# Fitting a helical minibinder to a cohesin domain-containing protein

The starting design is a 71-residue, three-helix minibinder set against a cohesin domain-containing protein from a Saprospiraceae bacterium.

Target sequence: MRGFLFFLCLSGLLLACQNSAPASEQGAETGVTTANQPPQNPNQELRIVLGDQTVQNGQQVCVEVEVHQFQQIMSMQYTLHWDPAVLRFDEVKGMNLKDLSANNFGTNAADQGRLTFSWFDQALKSISLPDGSKIYQVCFTAVGQSGSQSPLYIDGNPVVIEISNAAGEVIGFAARRARVSIP

Starting binder sequence: MSEKEKAMALIFNFFRFSNSPEFKELIQKEIDEFYEDNPDDDVDVEDLVEFMQKLMQLMLKFYDTISEEEQ

Structure prediction before any mutation:
């Protein structure tokens, strides 16, 4: 009988039970996105800040992904959204986190305004970064008319928000959305 | 916590919070195949990390496929 593999097989039943967890708290009217489920460690929270931008029609804008309380983080996953009628996705760049590359992003739905993300520290040591560290940027071409705007926000649909720490605990998550305006 | 235990915790948490029944079935198939390929439970940390990398890529590909169907 295999301890690790047997536990994973039994976890299929546990995952089914956990799918009945409470509905997601994301999309609240505040513009702050939280994790889909209560954290295992409510005393720790990763924060992401996306900054407001102004961009002329036809020009490119890049939004930095800025992290706060990035302490002993082992893994992260989530979904990034925007309005594809206003912003056309160009690329992710400026990756500045160990083991982070373009391969950590799912881009095939970018023309529908979605970018999926998943990352973990492959050395299993966890990573800590100073507050205000910028781990990547997402670049768009403004295709909306003057006076239009798009949010840029994180939720758990379809990639569920999950952040874990060095102790293997799922922690809290909060993200401030951006507004990208075409004057 | 050992590196092997950390890798198992990552895999466990990864599955624990998935909400797609279709994705869970895909991942269960991958677990079954991994088990068949490693019958002795002597899997090392590098094997678990490689397996986790595979699962991560399958998740990204899976949700990209769903998005194509919506077009």
């Amino acid at each position: 009988m295999r301890g690790f593999l047997f536990f994973l097989c039994l976890s299929g039943l546990l995952l089914a039970c956990q799918n009945s967890a409470p509905a997601s708290e994301q999309g609240a009217e505040t513009g702050v996105t939280t994790a889909n489920q209560p954290p295992q460690n409510p005393n720790q929270e990763l924060r992401i800040v996306l900054g407001d931008q102004t961009v002329q029609n036809g020009q490119q804008v890049c939004v930095e992904v800025e992290v706060h309380q990035f302490q002993q983080i082992m893994s992260m996953q989530y979904t990034l959204h925007w309005d594809p009628a206003v912003l056309r996705f160009d690329e992710v760049k400026g990756m500045n986190l160990k083991d982070l590359s373009a391969n950590n992003f799912g881009t095939n739905a970018a023309d529908q305004g979605r970018l999926t993300f998943s990352w973990f520290d492959q050395a299993l040591k966890s990573i800590s970064l100073p507050d205000g560290s910028k781990i990547y940027q997402v670049c768009f071409t403004a295709v909306g008319q003057s006076g239009s705007q798009s949010p840029l926000y994180i939720d758990g649909n379809p990639v569920v928000i999950e952040i874990s720490n060095a102790a293997g605990e799922v922690i809290g998550f909060a993200a401030r959305r951006a507004r990208v305006s075409i004057p | 916590m050992s590196e092997k235990e950390k890798a198992m915790a990552l895999i466990f948490n990864f599955f624990r919070f998935s909400n797609s029944p279709e994705f869970k079935e895909l991942i269960q198939k991958e677990i079954d195949e991994f088990y068949e390929d490693n019958p002795d439970d002597d899997v090392d940390v590098e094997d678990l990390v490689e397996f986790m990398q595979k699962l991560m890529q399958l998740m990204l590909k899976f949700y990209d496929t769903i998005s194509e169907e919506e077009q």

Binder helix 3 lies across the target's strands and neighbouring loops, from F120 to N108. Helix 1 reaches the target's M74, L124 and G168, and parts of helices 1 and 2 meet its greasy N-terminal segment. Every structure and binding effect here comes from computation, and none from measurement.

Each step edits the binder and is compared with the best design so far.

## Helix 3 and the outlying contacts

What follows from R to I at position 16, D to L at position 41 and M to W at position 59? The design ranks worse. Both loop positions lose their hold: 16 on the target's Q18, and 41 on its R2 and G3, including a hydrogen bond that leucine's side chain cannot make. In helix 3, tryptophan keeps methionine's partners, target Q77 and V159. The pose shifts, and no single edit can be blamed.

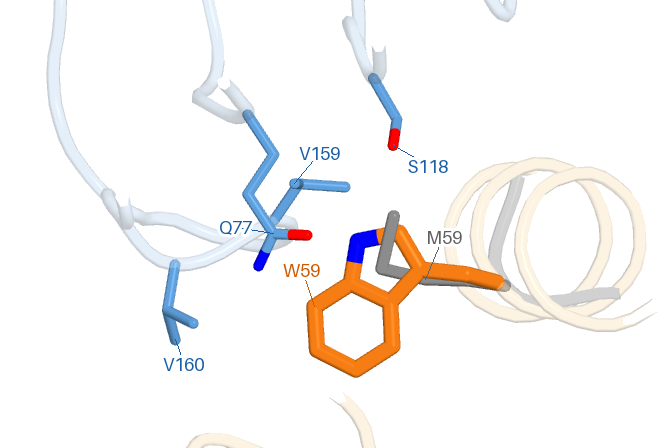
M to W at position 59 beside target Q77, S118, V159 and V160, with the old side chain gray, the new one orange and target residues blue. Each close-up shows one of several predicted models, with close polar atoms joined by dashes; the text goes by what most predictions agree on, which may be fewer bonds.

How does D to S at position 64, in helix 3, fare? It ranks about the same. Aspartate rests against target G106 and N108 and hydrogen-bonds to the N108 backbone, while serine keeps only the packing on N108. Binder L60 gains target F105, which may compensate. Aspartate stays.

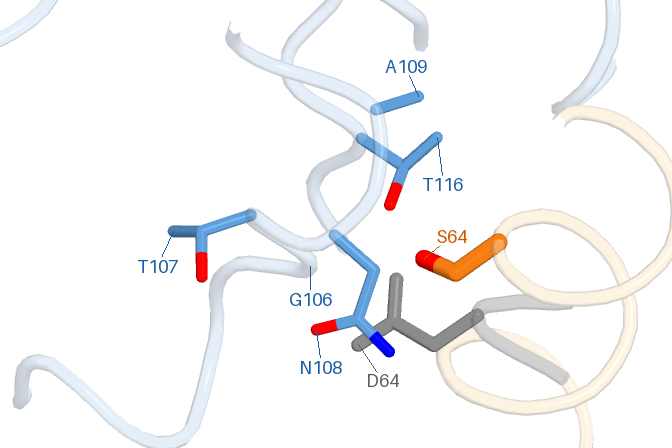
D to S at position 64, with target G106, T107, N108, A109 and T116.

What about L to V at position 60, E to Y at position 68 and E to Q at position 70? Together they are predicted to impair binding. Valine keeps target N104, F117 and S118, adds F105 and G106, and its backbone bonds to G106 and T116. The two tail positions hardly engage before or after. Helix 1, however, loses contacts with target L8, L15 and A167, so local gains may come at a distant cost.

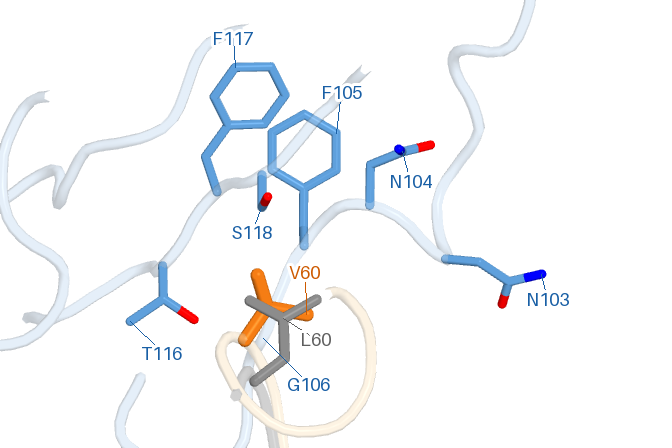
L to V at position 60, with target N103 to G106 and T116 to S118.

What does E to D at position 3, in helix 1, do? It is predicted to improve binding and is carried forward. Glutamate forms a salt bridge with target K125, whereas the shorter aspartate only grazes L124 in this model. The contacts do not explain the gain.

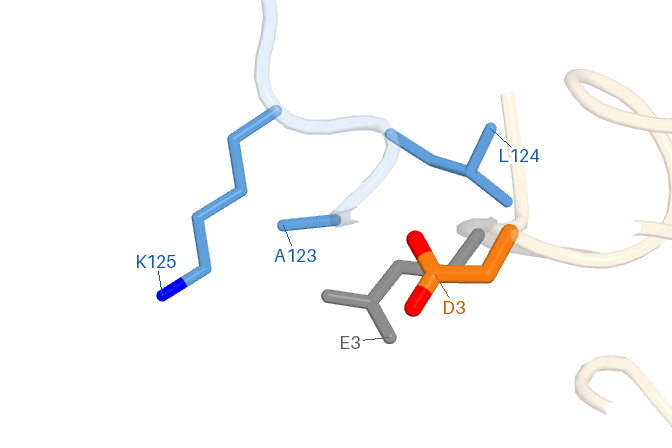
E to D at position 3, with target A123, L124 and K125.

With that edit in place, how does D to S at position 64 compare? This time it ranks worse. Aspartate here bonds to the backbone of both target T107 and N108; serine loses those bonds and the contact with G106. A carboxylate suits exposed backbone NH groups, which may be why the loss matters in this setting.

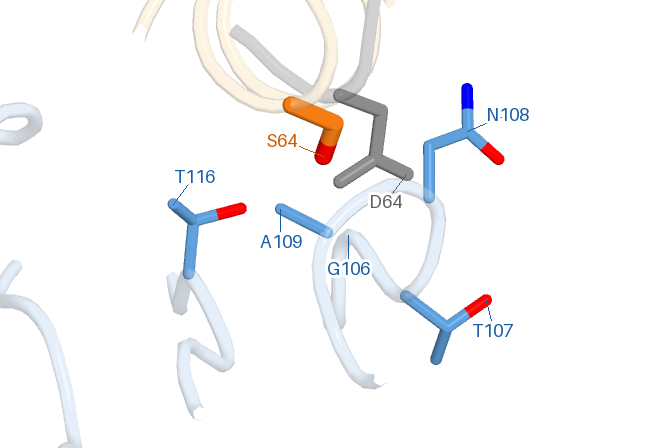
D to S at position 64, shown against the target's G106 to A109 loop and T116.

What happens with L to Y at position 60, in helix 3? The design ranks far worse. Leucine sits against target N104, T116 and F117, but the tyrosine variant cannot be placed on the target with confidence. A large, rigid ring probably does not fit, though there are no reliable contacts to confirm this.

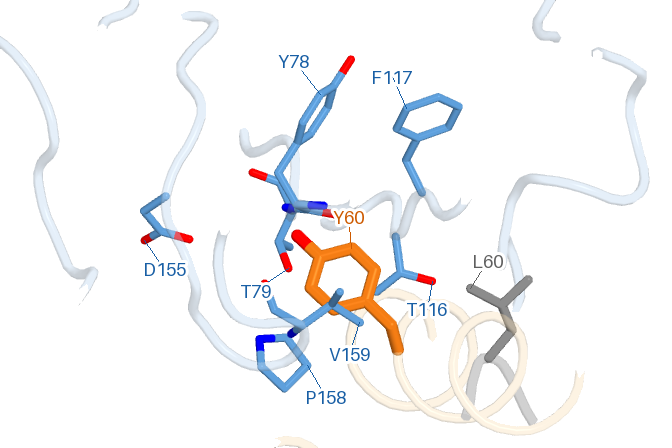
L to Y at position 60, with the variant laid onto the earlier pose near target Y78, T116, F117 and V159.

## Helix 1, its loop and the end of helix 3

How do F to M at position 14, F to R at position 17 and T to N at position 65 work together? The combination ranks better and becomes the best design so far. At 14, in helix 1, a ring that skims target Q77 and E162 gives way to a flexible methionine that settles on S75 and F120, its backbone bonding to Q77. Loop position 17 gives up firm packing on target Q37, E162 and V170, and the new asparagine just reaches N108. Binder N13 also gains a bond to target S164. A better-seated helix 1 is a plausible cause, but no edit is isolated.

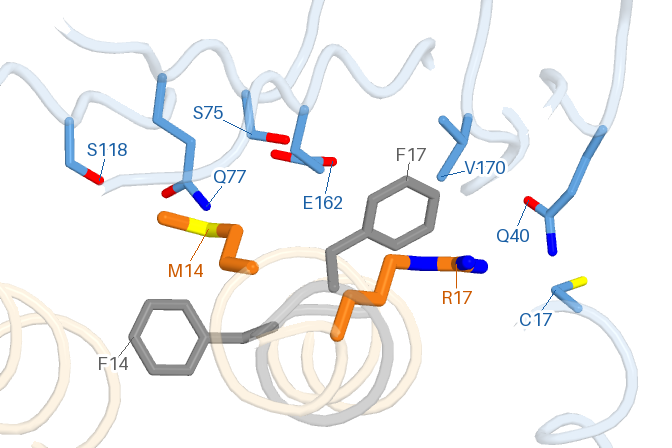
F to R at position 17 and F to M at position 14, with target Q40, S75, Q77, S118, E162 and V170.

What is the effect of D to L at position 64? This edit is predicted to impair binding. Leucine touches target N108 but cannot replace aspartate's hydrogen bonds to the loop backbone. The pose moves, and binder D3 loses a salt bridge to target K125 that is present in the best design so far. This polar loop seems poorly suited to a greasy side chain.

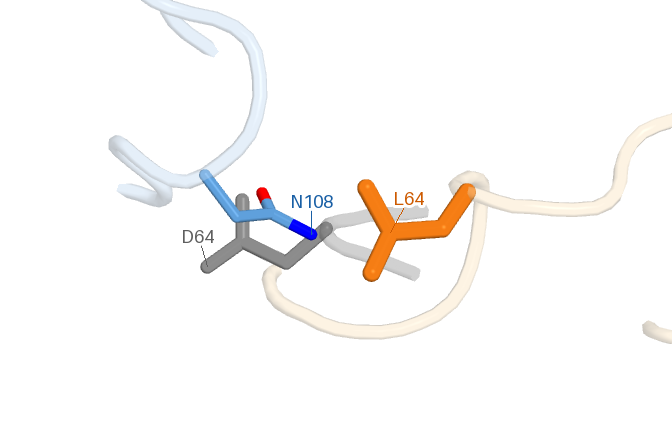
D to L at position 64 beside target N108, with the old binder laid onto the new pose.

Where do A to K at position 9, E to K at position 36 and D to S at position 64 lead? The result ranks worse. Lysine 9 reaches from helix 1 to bond with the target's A167 backbone and lie against G168, while position 36 stays clear of the target. Serine bonds to target T116 in place of the T107 and N108 backbone. That trade, or the move toward positive charge, could be responsible.

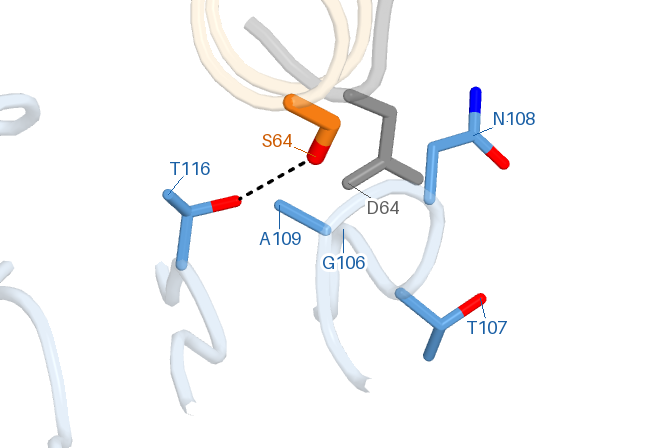
D to S at position 64, with target T116 and residues G106 through A109.

What comes of N to Y at position 13, M to R at position 14 and R to T at position 16? Binding is predicted to be impaired. Asparagine bonds to target S164 and the G168 backbone and packs against E162 and V170; tyrosine exchanges all this for P38. Arginine 14 bonds to target M76, Q77, S118 and W119 but gives up the packing on S75 and F120. Position 16 loses only glancing contacts. The pose shifts, suggesting that the new bonds come at the expense of overall fit.

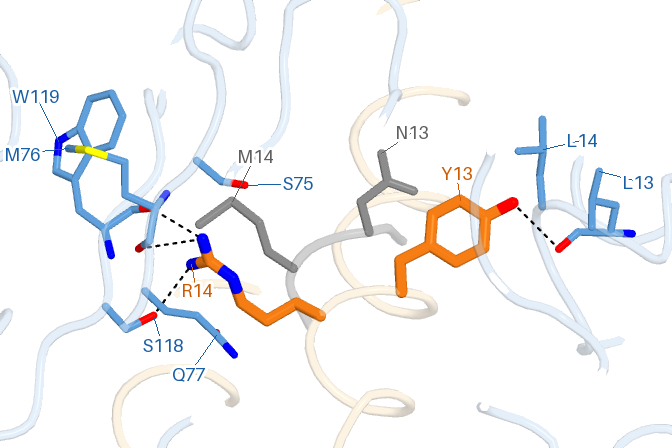
N to Y at position 13 and M to R at position 14, with target S75, M76, Q77, S118 and W119.

## Helix 2, the tail and their neighbours

How does the design respond to F to I at position 12, Y to M at position 35 and Q to L at position 53? Its rank is essentially unchanged, so the edits are dropped. Positions 12 and 35, in helices 1 and 2, swap partners within the target's N-terminal segment. In helix 3, leucine keeps target F120 and Q122 but loses glutamine's hydrogen bond to Q122, which therefore appears dispensable in this combination.

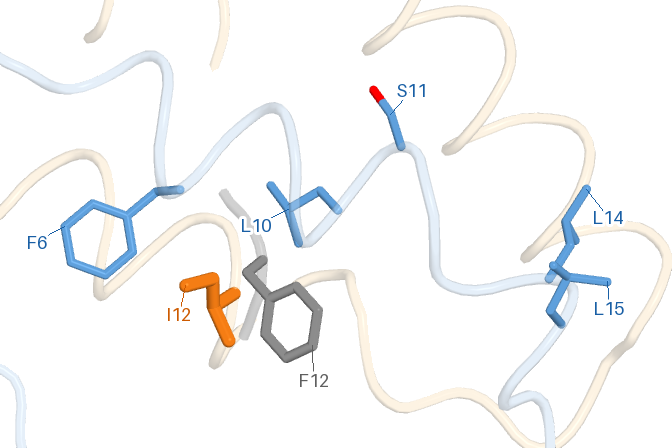
F to I at position 12, with target F6, L10, S11, L14 and L15.

What do S to H at position 20, Y to F at position 63 and Q to M at position 71 bring? They are predicted to improve binding, and all are kept. Loop position 20 remains unengaged. Phenylalanine holds target P158 and V159 as tyrosine did, so the hydroxyl is unnecessary for that packing. At the binder's tip, methionine lies against target R114, N157 and P158, where glutamine has no lasting contact. This extra nonpolar cover may drive the gain, although it is not tested alone.

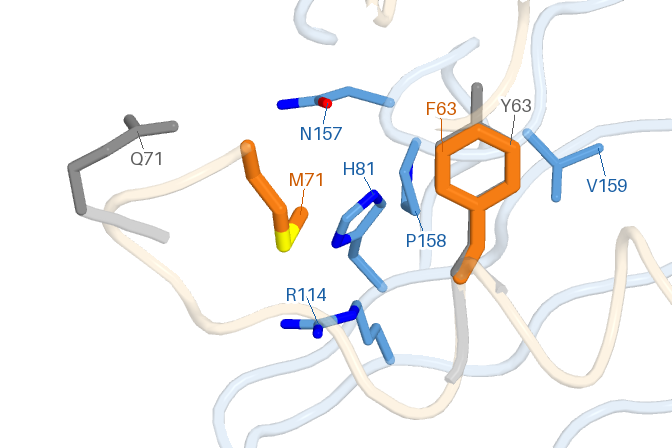
Y to F at position 63 and Q to M at position 71, with target H81, R114, N157, P158 and V159.

## The contact faces of helices 1 and 3

What results from M to F at position 8, N to Y at position 13 and M to Y at position 52? The variant ranks worse. Phenylalanine finds target F4 and L8, and position 52 stays on F120. Tyrosine 13 keeps the G168 bond and reaches P38, but loses S164, E162 and V170. The pose shifts, and binder L10 and M14 leave target S75. Both designs with tyrosine 13 move and rank worse, hinting that it is too bulky, though each carries other edits.

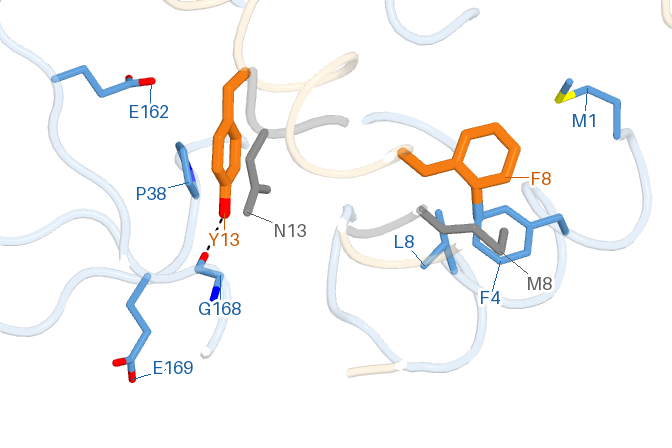
N to Y at position 13 and M to F at position 8, with target F4, L8, P38, E162 and G168.

How do L to M at position 10, Y to V at position 35 and E to S at position 68 compare? The set is predicted to impair binding. Methionine retains target M74 and F120 but loses S75, and binder K6 slips off M74 and L124. Valine picks up target L5 and C9, and serine bonds to Q112. These peripheral gains apparently fail to offset a looser helix 1.

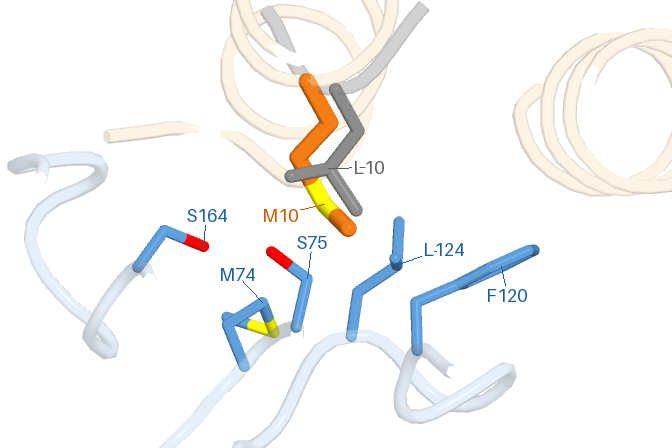
L to M at position 10, with target M74, S75, F120, L124 and S164.

What about three edits in helix 3: M to L at position 52, M to L at position 59 and D to S at position 64? The ranking holds about level, and none is kept. Leucine 52 still covers target F120, while leucine 59 keeps V159 but loses Q77. Serine replaces the bonds to target T107 and N108 with bonds to T116 and the G106 backbone, and binder L60 gains F105 and S118. Serine thus seems tolerable in some settings.

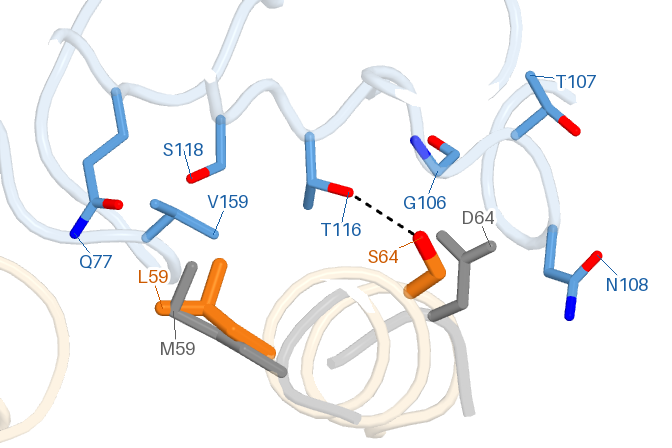
D to S at position 64 and M to L at position 59, with target Q77, G106, N108, T116 and V159.

What does A to K at position 9 do alone? Predicted binding is about the same, so alanine stays. Alanine only brushes target G168, while lysine packs against it and bonds to the A167 backbone. Binder L10 loses target F120, however, and an exposed hydrogen bond may add little when water can serve as well.

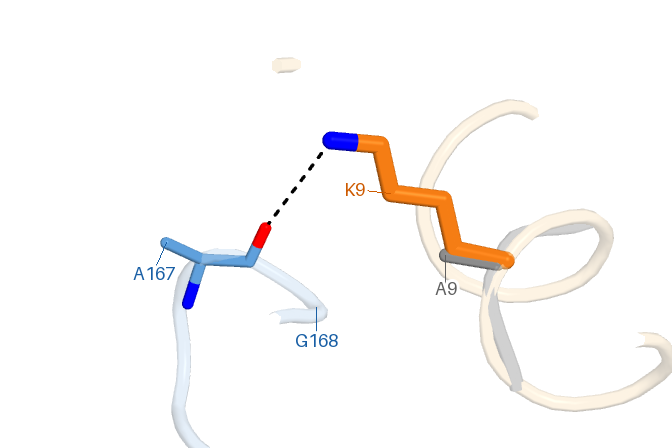
A to K at position 9, with target A167 and G168.

What happens with N to Q at position 13, R to E at position 16 and R to K at position 17? This design ranks worse. The longer glutamine keeps target G168 and V170 but loses S164 and E162. Position 16 stays out of contact. Lysine forms a salt bridge with target E162, abandoning arginine's contacts with Q37 and V170. Helix 1 also loses contacts nearer its start, so asparagine's short reach may help seat it, though the edits cannot be separated.

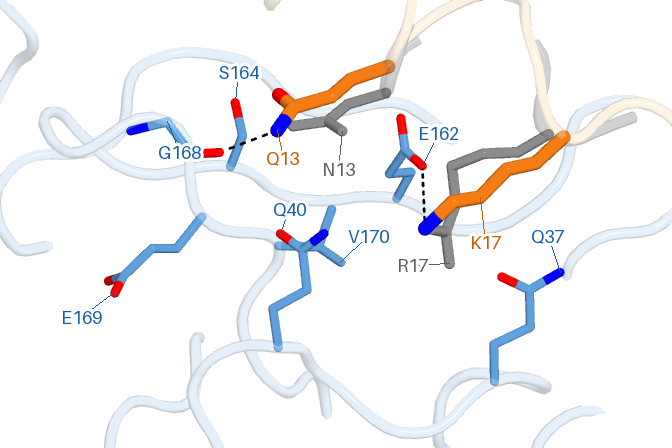
N to Q at position 13 and R to K at position 17, with target Q37, E162, S164, G168 and V170.

## The resulting interface

The overall best design carries D3, M14, R17, H20, F63, N65 and M71. It ranks far better than the start, and its interface is predicted with confidence.

Final binder sequence: MSDKEKAMALIFNMFRRSNHPEFKELIQKEIDEFYEDNPDDDVDVEDLVEFMQKLMQLMLKFFDNISEEEM

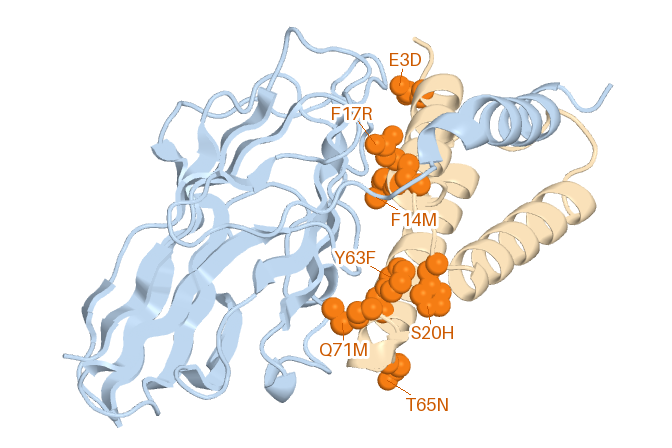
The whole final complex, with the target pale blue, the binder pale orange and side chains that differ from the start as orange spheres.

The predictions favor a nonpolar core around target F120, supplied by binder L10, M14, V49, M52 and M56, with K6 against target M74 and L124. Further along, they favor a medium aliphatic side chain at 60, and M59, F63 and M71 covering the target's P158 and V159 patch. Much of this support comes from combined edits or from positions never varied.

At the edges, the predictions favor short polar side chains: N13 for target S164 and G168, and D64 for the T107 and N108 backbone. Serine at 64 at best breaks even. Aspartate is preferred to glutamate at 3, for unclear reasons.

They argue against tyrosine at 60, leucine at 64 and, less certainly, larger residues at 13. Extra contacts with the target's N-terminal segment bring no evident benefit, and neither do new hydrogen bonds or salt bridges that come with a loosened helix 1.